A binder must displace water from the surface it covers and offer that surface something better in return. On the DUF3303 domain-containing protein from Candidatus Lokiarchaeota, this means matching a site where strands meet helices and nonpolar side chains lie among polar and charged ones. The binder here is a 78-residue miniprotein.

Target sequence: MIFITTQWTPYNKVDEWFKIFQEVKGKIPSIVKKWQTFALPDENRGIKGYNIIMVEKGNADEALIEIGKLFAPFWKIEGFAMKIETALSMRDAVKVSGKSL

Starting binder sequence: GLEDLQAELDQLVEDTSKENGIPLSVFGIEVVPLGPRVTEIMLTVDFDVEDLDAEKKKKGASLSFQAYAIVMKHVVAN

Every structure, and every gain, loss or tie, is computed rather than measured. Each variant carries a substitution in the binder and is compared with the working design, the best one so far.

## Variant 1: A69V

Binder Ala69, in helix 2, has no assignable contacts, because the starting design cannot be placed reliably on the target. What happens to binding when the binder carries A69V?

Prediction: Binding probably deteriorates. The placement remains uncertain, so contacts offer no explanation, though β-branched valine may suit the helix poorly.

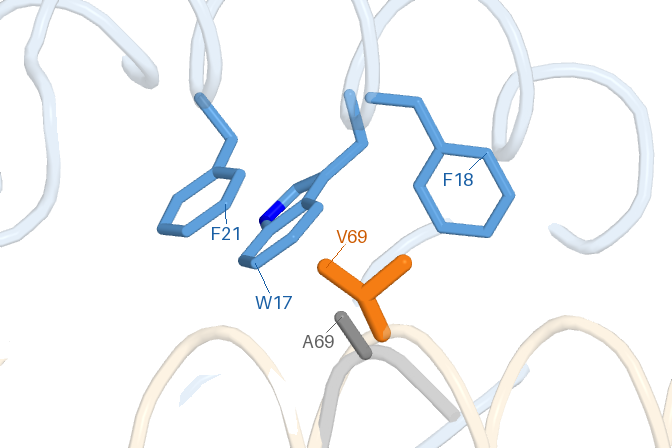
A69V near target Trp17, Phe18 and Phe21, with the old side chain gray, the new one orange and target residues blue. These views use one predicted model apiece and draw its polar contacts as dashes; the text follows the consensus of the predictions, so the two can differ.

## Variant 2: T44F

Binder Thr44, in strand 2, has no established partner. Does T44F sacrifice binding strength?

Prediction: No, modelled strength is preserved. Phe44 rests against target Gln36, apparently to little benefit, and the substitution is not kept.

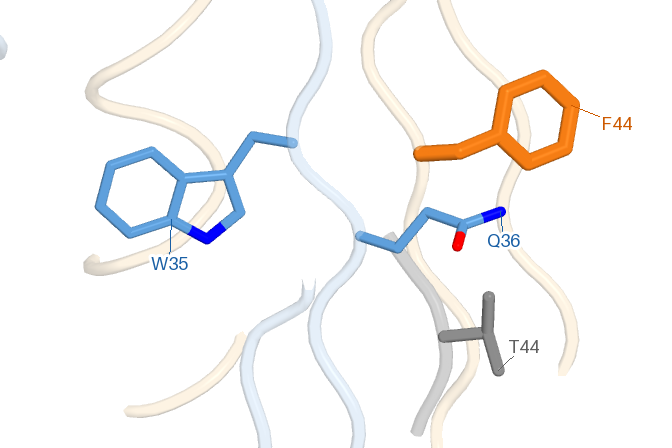
T44F near target Trp35 and Gln36, with the old binder overlaid on the new pose.

## Variant 3: K73I

The contacts of binder Lys73, in helix 2, are unresolved. What happens to binding in the K73I variant?

Prediction: It likely goes down. No dependable arrangement emerges to show why, but losing a charged, helix-friendly residue could contribute.

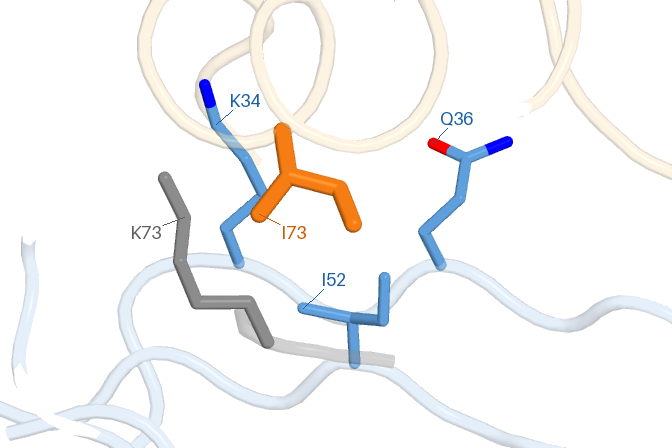
K73I near target Lys34, Gln36 and Ile52, with the old binder overlaid on the new pose.

## Variant 4: S64A

Binder Ser64 also lies in helix 2, its partners unknown. Would you expect S64A to help this binder engage the target?

Prediction: No, engagement seems unaffected. Ala64 touches target Trp35, but a methyl group here may bury too little surface to matter.

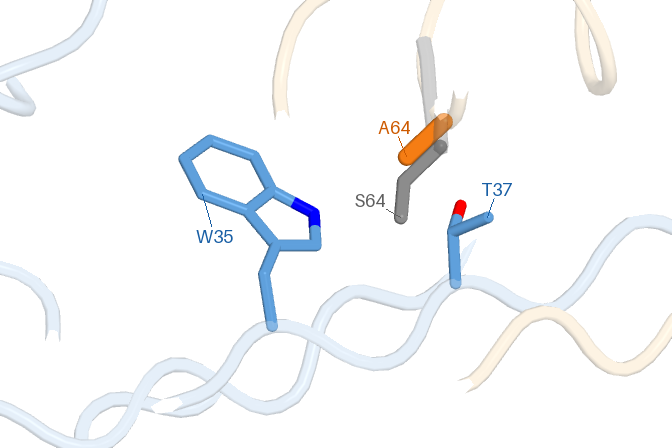
S64A beside target Trp35 and Thr37.

## Variant 5: S62G

What binder Ser62 touches from helix 2 is unclear. If S62G were made, would you call the result a stronger or weaker binder?

Prediction: Neither; computed binding is comparable to before. Glycine removes the side chain, and the complex remains ill defined.

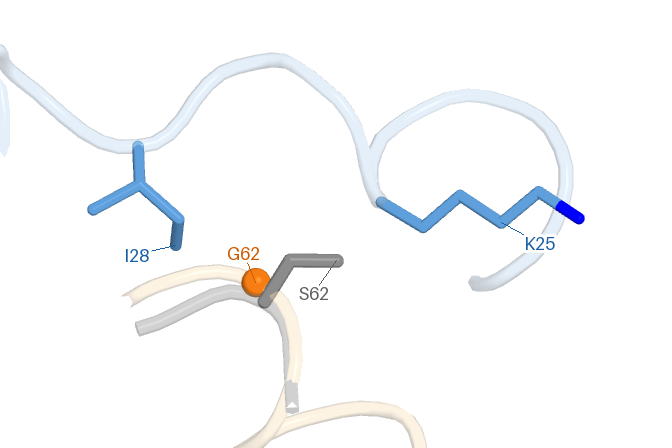
S62G with target Lys25 and Ile28.

## Variant 6: L43V

Binder Leu43, in strand 2, has no trustworthy contacts. Is L43V expected to increase affinity for the target?

Prediction: No; no change is expected. Valine generally suits strands, but it does not settle how this binder docks.

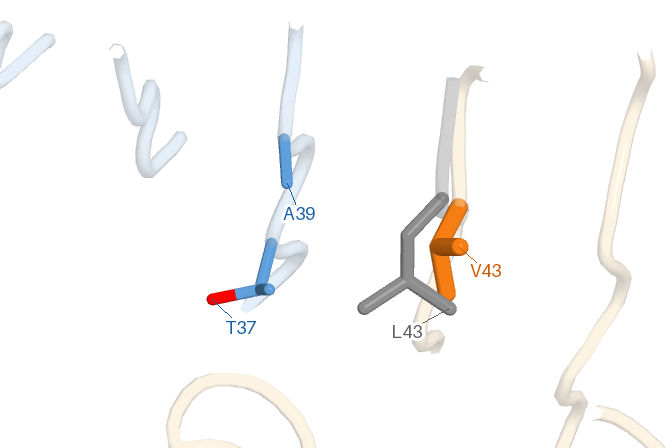
L43V near target Thr37 and Ala39.

## Variant 7: V49Q

Binder Val49 sits in a loop whose place on the target is uncertain. What happens to binding when the binder carries V49Q?

Prediction: Binding probably stays level. The polar glutamine brings no reliable contacts to interpret.

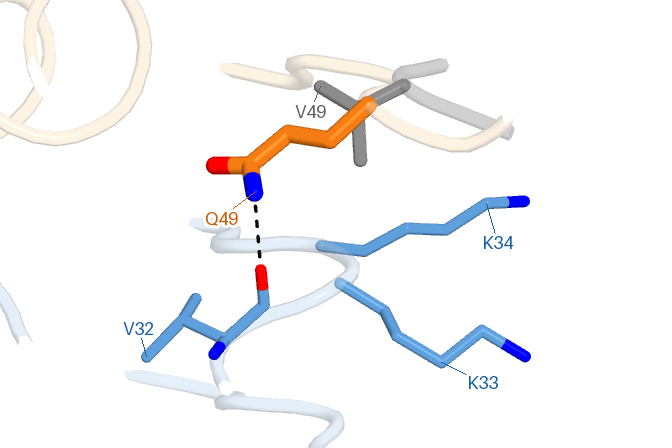
V49Q beside target Val32, Lys33 and Lys34.

## Variant 8: I41E

No target partner can be assigned to binder Ile41, in strand 2. Does I41E sacrifice binding strength?

Prediction: Yes, predicted strength is sacrificed. Docking stays unresolved, though swapping a strand-favoring hydrophobe for a charge may unsettle the binder's own fold. The starting sequence is still the working design.

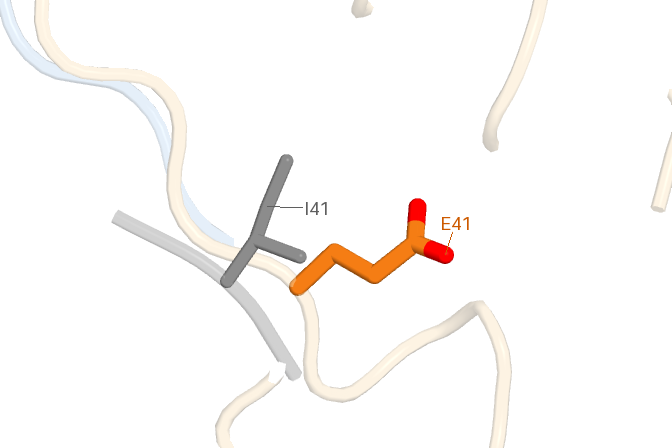
I41E, with no target residue close enough to be drawn.

## Variant 9: A61I

Binder Ala61, in helix 2, likewise lacks defined contacts. What happens to binding in the A61I variant?

Prediction: It likely goes up sharply. The binder now takes a well-defined position, with Ile61 nestled against target Ile28, Val32 and Trp35. The larger side chain plausibly fills a hydrophobic patch that alanine cannot. A61I enters the working design.

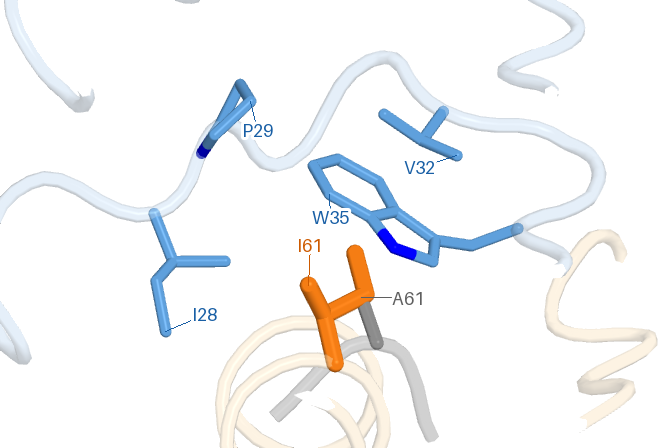
A61I among target Ile28, Pro29, Val32 and Trp35.

## Variant 10: V49Y

Binder Val49 now lies against target Val32 and Lys33, sharing a backbone hydrogen bond with the latter. Would you expect V49Y to help the binder engage the target?

Prediction: No, engagement seems unaffected. Tyr49 also reaches target Lys34 and Trp35, but the backbone bond disappears and binder Ile61 loses target Val32. Gains and losses may cancel, and valine stays.

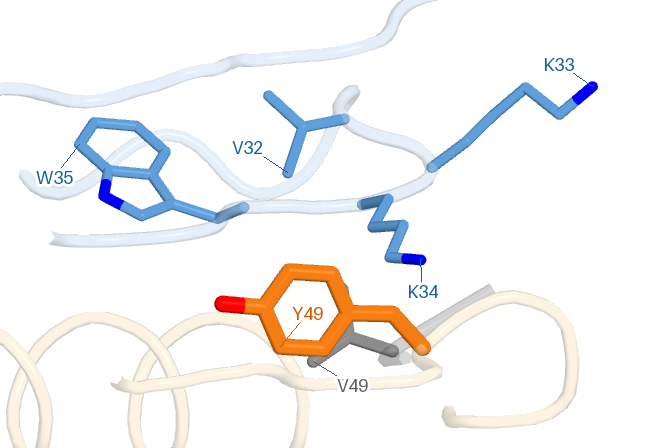
V49Y with target Val32, Lys33, Lys34 and Trp35.

## Variant 11: F65I

From helix 2, binder Phe65 contacts target Trp17, Phe21, Trp35, Leu70, Phe71 and Phe74. If F65I were made, would you call the result a stronger or weaker binder?

Prediction: Far weaker, as modelled. Ile65 retains only target Trp17 and Phe21, and binder Tyr68 loses its hydrogen bonds to the target. Isoleucine probably lacks the reach and flat face that this aromatic pocket favors.

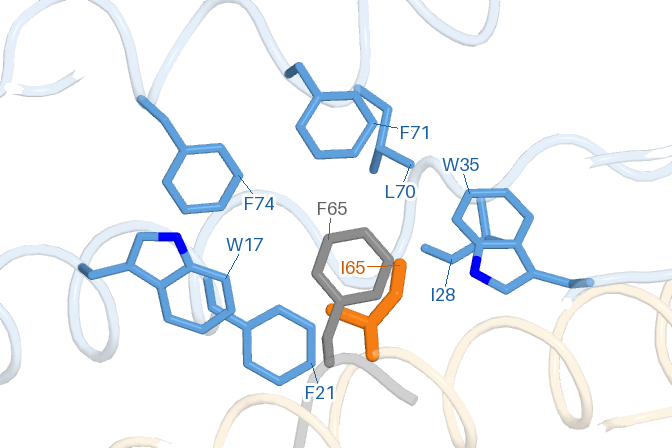
F65I among target Trp17, Phe21, Trp35, Leu70, Phe71 and Phe74.

## Variant 12: A69Y

In the working design, binder Ala69 touches target Trp17 and Phe18. Is A69Y expected to increase affinity?

Prediction: Yes, an increase is expected. Tyr69 keeps both partners and adds target Val14. Its ring probably covers more of the target helix, without valine's branching next to the backbone. The working design becomes A61I+A69Y.

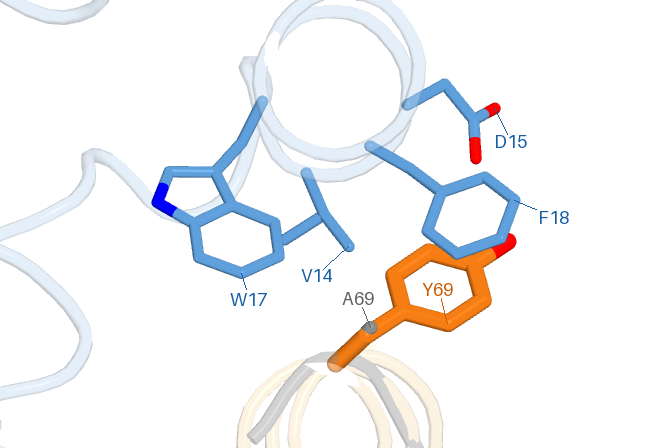
A69Y beside target Val14, Asp15, Trp17 and Phe18.

## Variant 13: T44V

Binder Thr44 now leans on target Phe38. What happens to binding when the binder carries T44V?

Prediction: Binding probably stays level. The similarly shaped valine keeps that contact, suggesting the hydroxyl is dispensable. Binder Asp46 gains a salt bridge to target Lys34, while binder Met42 loses target Leu40. Threonine is retained.

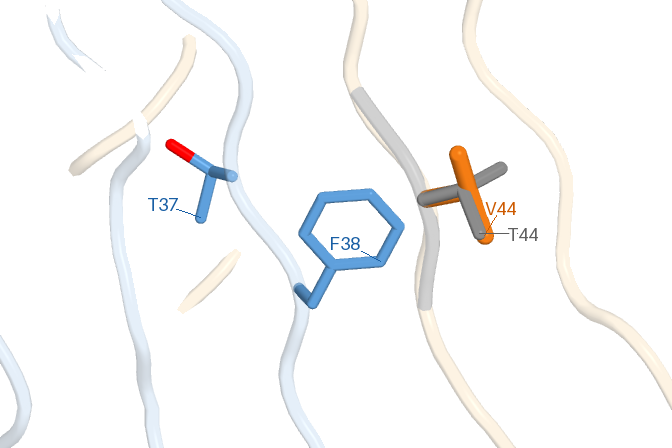
T44V near target Thr37 and Phe38.

## Variant 14: I61F

Binder Ile61 occupies the patch formed by target Ile28, Val32 and Trp35. Does I61F sacrifice binding strength?

Prediction: Yes, much of the computed strength is lost. Phe61 misses target Val32, and binder Leu43 loses its packing and backbone hydrogen bond with target Ala39. The ring may be too bulky, shifting the binder enough to disturb strand pairing.

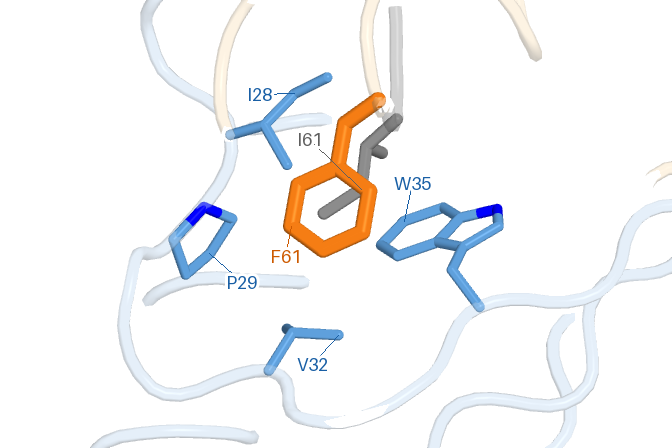
I61F among target Ile28, Pro29, Val32 and Trp35.

## Variant 15: Y68M

Binder Tyr68, in helix 2, contacts target Gln7, Trp17, Ala39, Ile47 and Gly49, and hydrogen-bonds to the target's Thr9 and Ile47 backbone. What happens to binding in the Y68M variant?

Prediction: It likely stays put. Met68 loses those bonds but still touches target Trp17, Ala39 and Gly49. Binder Ile41 replaces Leu43 as the backbone partner of target Ala39. Nonpolar filling may matter more here than hydrogen bonding, or the rearrangement may compensate. Tyrosine stays.

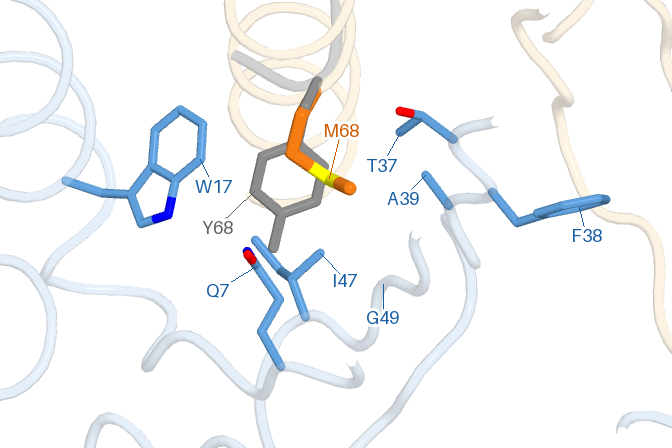
Y68M with target Gln7, Trp17, Ala39, Ile47 and Gly49.

## Variant 16: F65W

Binder Phe65 sits in the pocket lined by target Trp17, Phe21, Trp35, Leu70, Phe71 and Phe74. Would you expect F65W to help the binder engage the target?

Prediction: No, it should hinder engagement. Trp65 keeps these partners and adds target Val24, while binder Met42 loses target Leu40. Contacts alone do not explain the decline; tryptophan may crowd a pocket that isoleucine underfills.

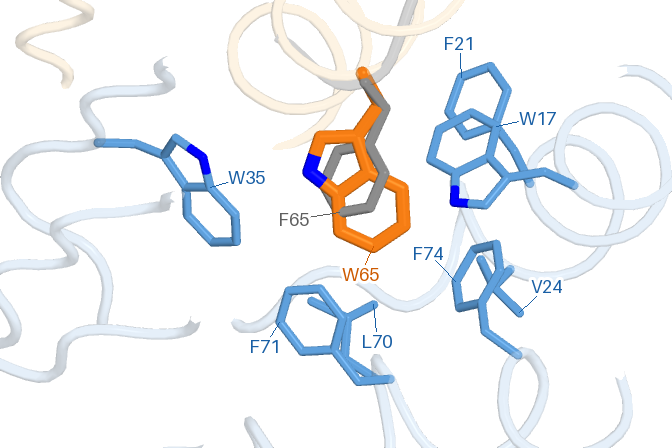
F65W among target Trp17, Phe21, Val24, Trp35 and Phe71.

## Variant 17: F47V

Binder Phe47, in strand 2, meets the target only through a backbone hydrogen bond with Trp35. If F47V were made, would you call the result a stronger or weaker binder?

Prediction: Much stronger, as modelled. Val47 keeps the same bond, so its own contacts do not explain the gain. Elsewhere, binder Lys57 forms a salt bridge with target Glu56, and binder Lys58 and Tyr68 hydrogen-bond to the target's Gly26 backbone and Gln7, respectively, though binder Phe65 loses target Leu70. A smaller, strand-favoring residue may let strand and helix seat better together. F47V is carried forward.

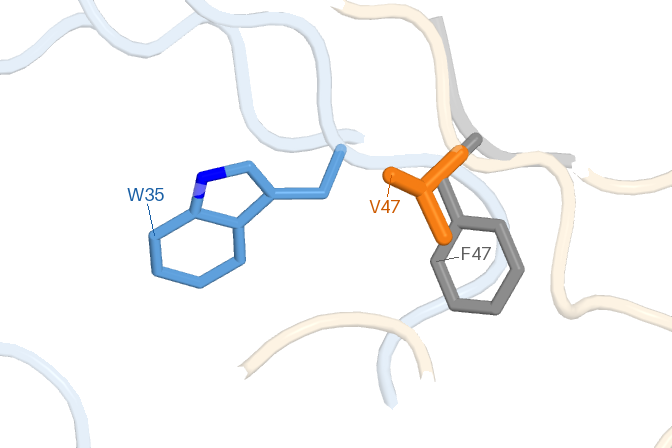
F47V beside target Trp35.

## Variant 18: L34K

Binder Leu34, in a loop, only grazes target Leu40. Is L34K expected to increase affinity?

Prediction: No; no change is expected. Lys34 finds no lasting partner on the target, probably because the position is peripheral. Leucine stays.

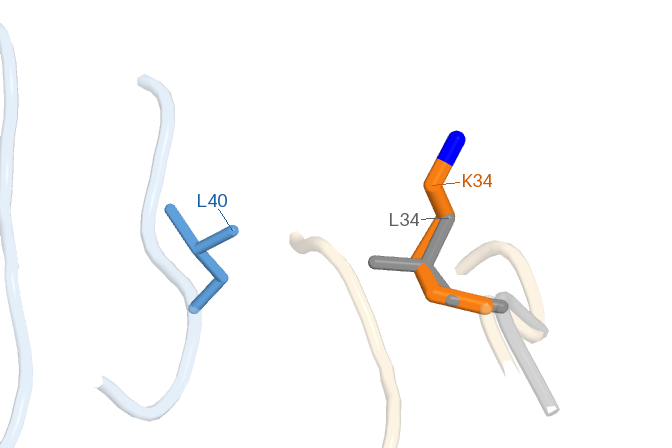
L34K near target Leu40.

## Variant 19: E50Q

Binder Glu50, a loop residue, rests against target Lys33 and shares a backbone hydrogen bond with it. What happens to binding when the binder carries E50Q?

Prediction: Binding probably stays level. Gln50 preserves both interactions, suggesting that the negative charge contributes little. The working design is unchanged.

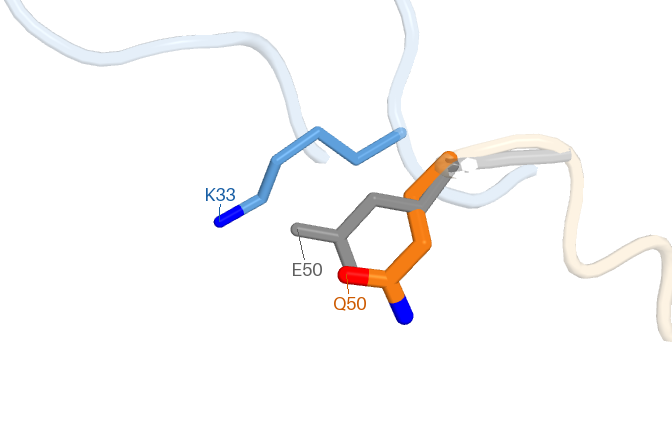
E50Q beside target Lys33.

## What this target wants from a binder

The best design overall is F47V+A61I+A69Y, predicted to bind far better than the start.

Final binder sequence: GLEDLQAELDQLVEDTSKENGIPLSVFGIEVVPLGPRVTEIMLTVDVDVEDLDAEKKKKGISLSFQAYYIVMKHVVAN

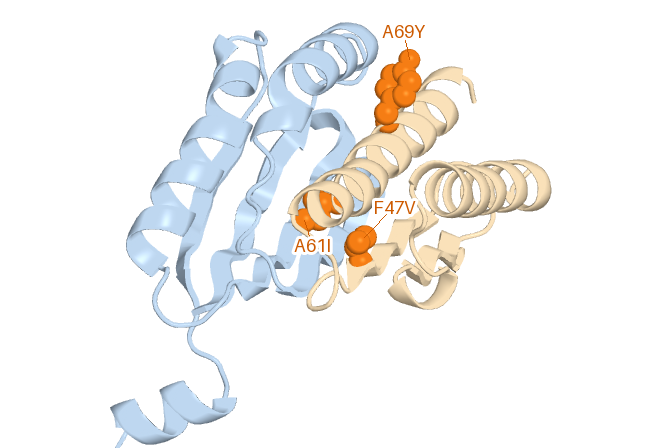
The whole final complex, with the target pale blue, the binder pale orange and side chains that differ from the start as orange spheres.

The predictions favor a binder that pairs a strand with the target and lays a helix across its hydrophobic surface. Binder Leu43, Val45 and Val47 make backbone hydrogen bonds to target Ala39, Thr37 and Trp35, and binder Val49 and Glu50 extend the pairing to target Lys33. At binder position 47, compact valine is strongly preferred to phenylalanine.

On the binder's helix, the favored side chains are isoleucine at 61 against target Ile28, Val32 and Trp35, phenylalanine at 65 in the aromatic pocket, and tyrosine at 69 over target Val14, Trp17 and Phe18. Binder position 68 accepts tyrosine or methionine. Salt bridges from binder Lys57 and Lys73 to target Glu56 and Asp15 flank this core, while the substitutions tried at binder positions 34, 44, 49 and 50 make little predicted difference.

The predictions argue against alanine or phenylalanine at binder position 61, and against isoleucine or tryptophan at 65. They also disfavor A69V, K73I and I41E, although these are compared only in the poorly placed starting design. Overall, they reward nonpolar side chains sized to their pockets, with the strand pairing left intact.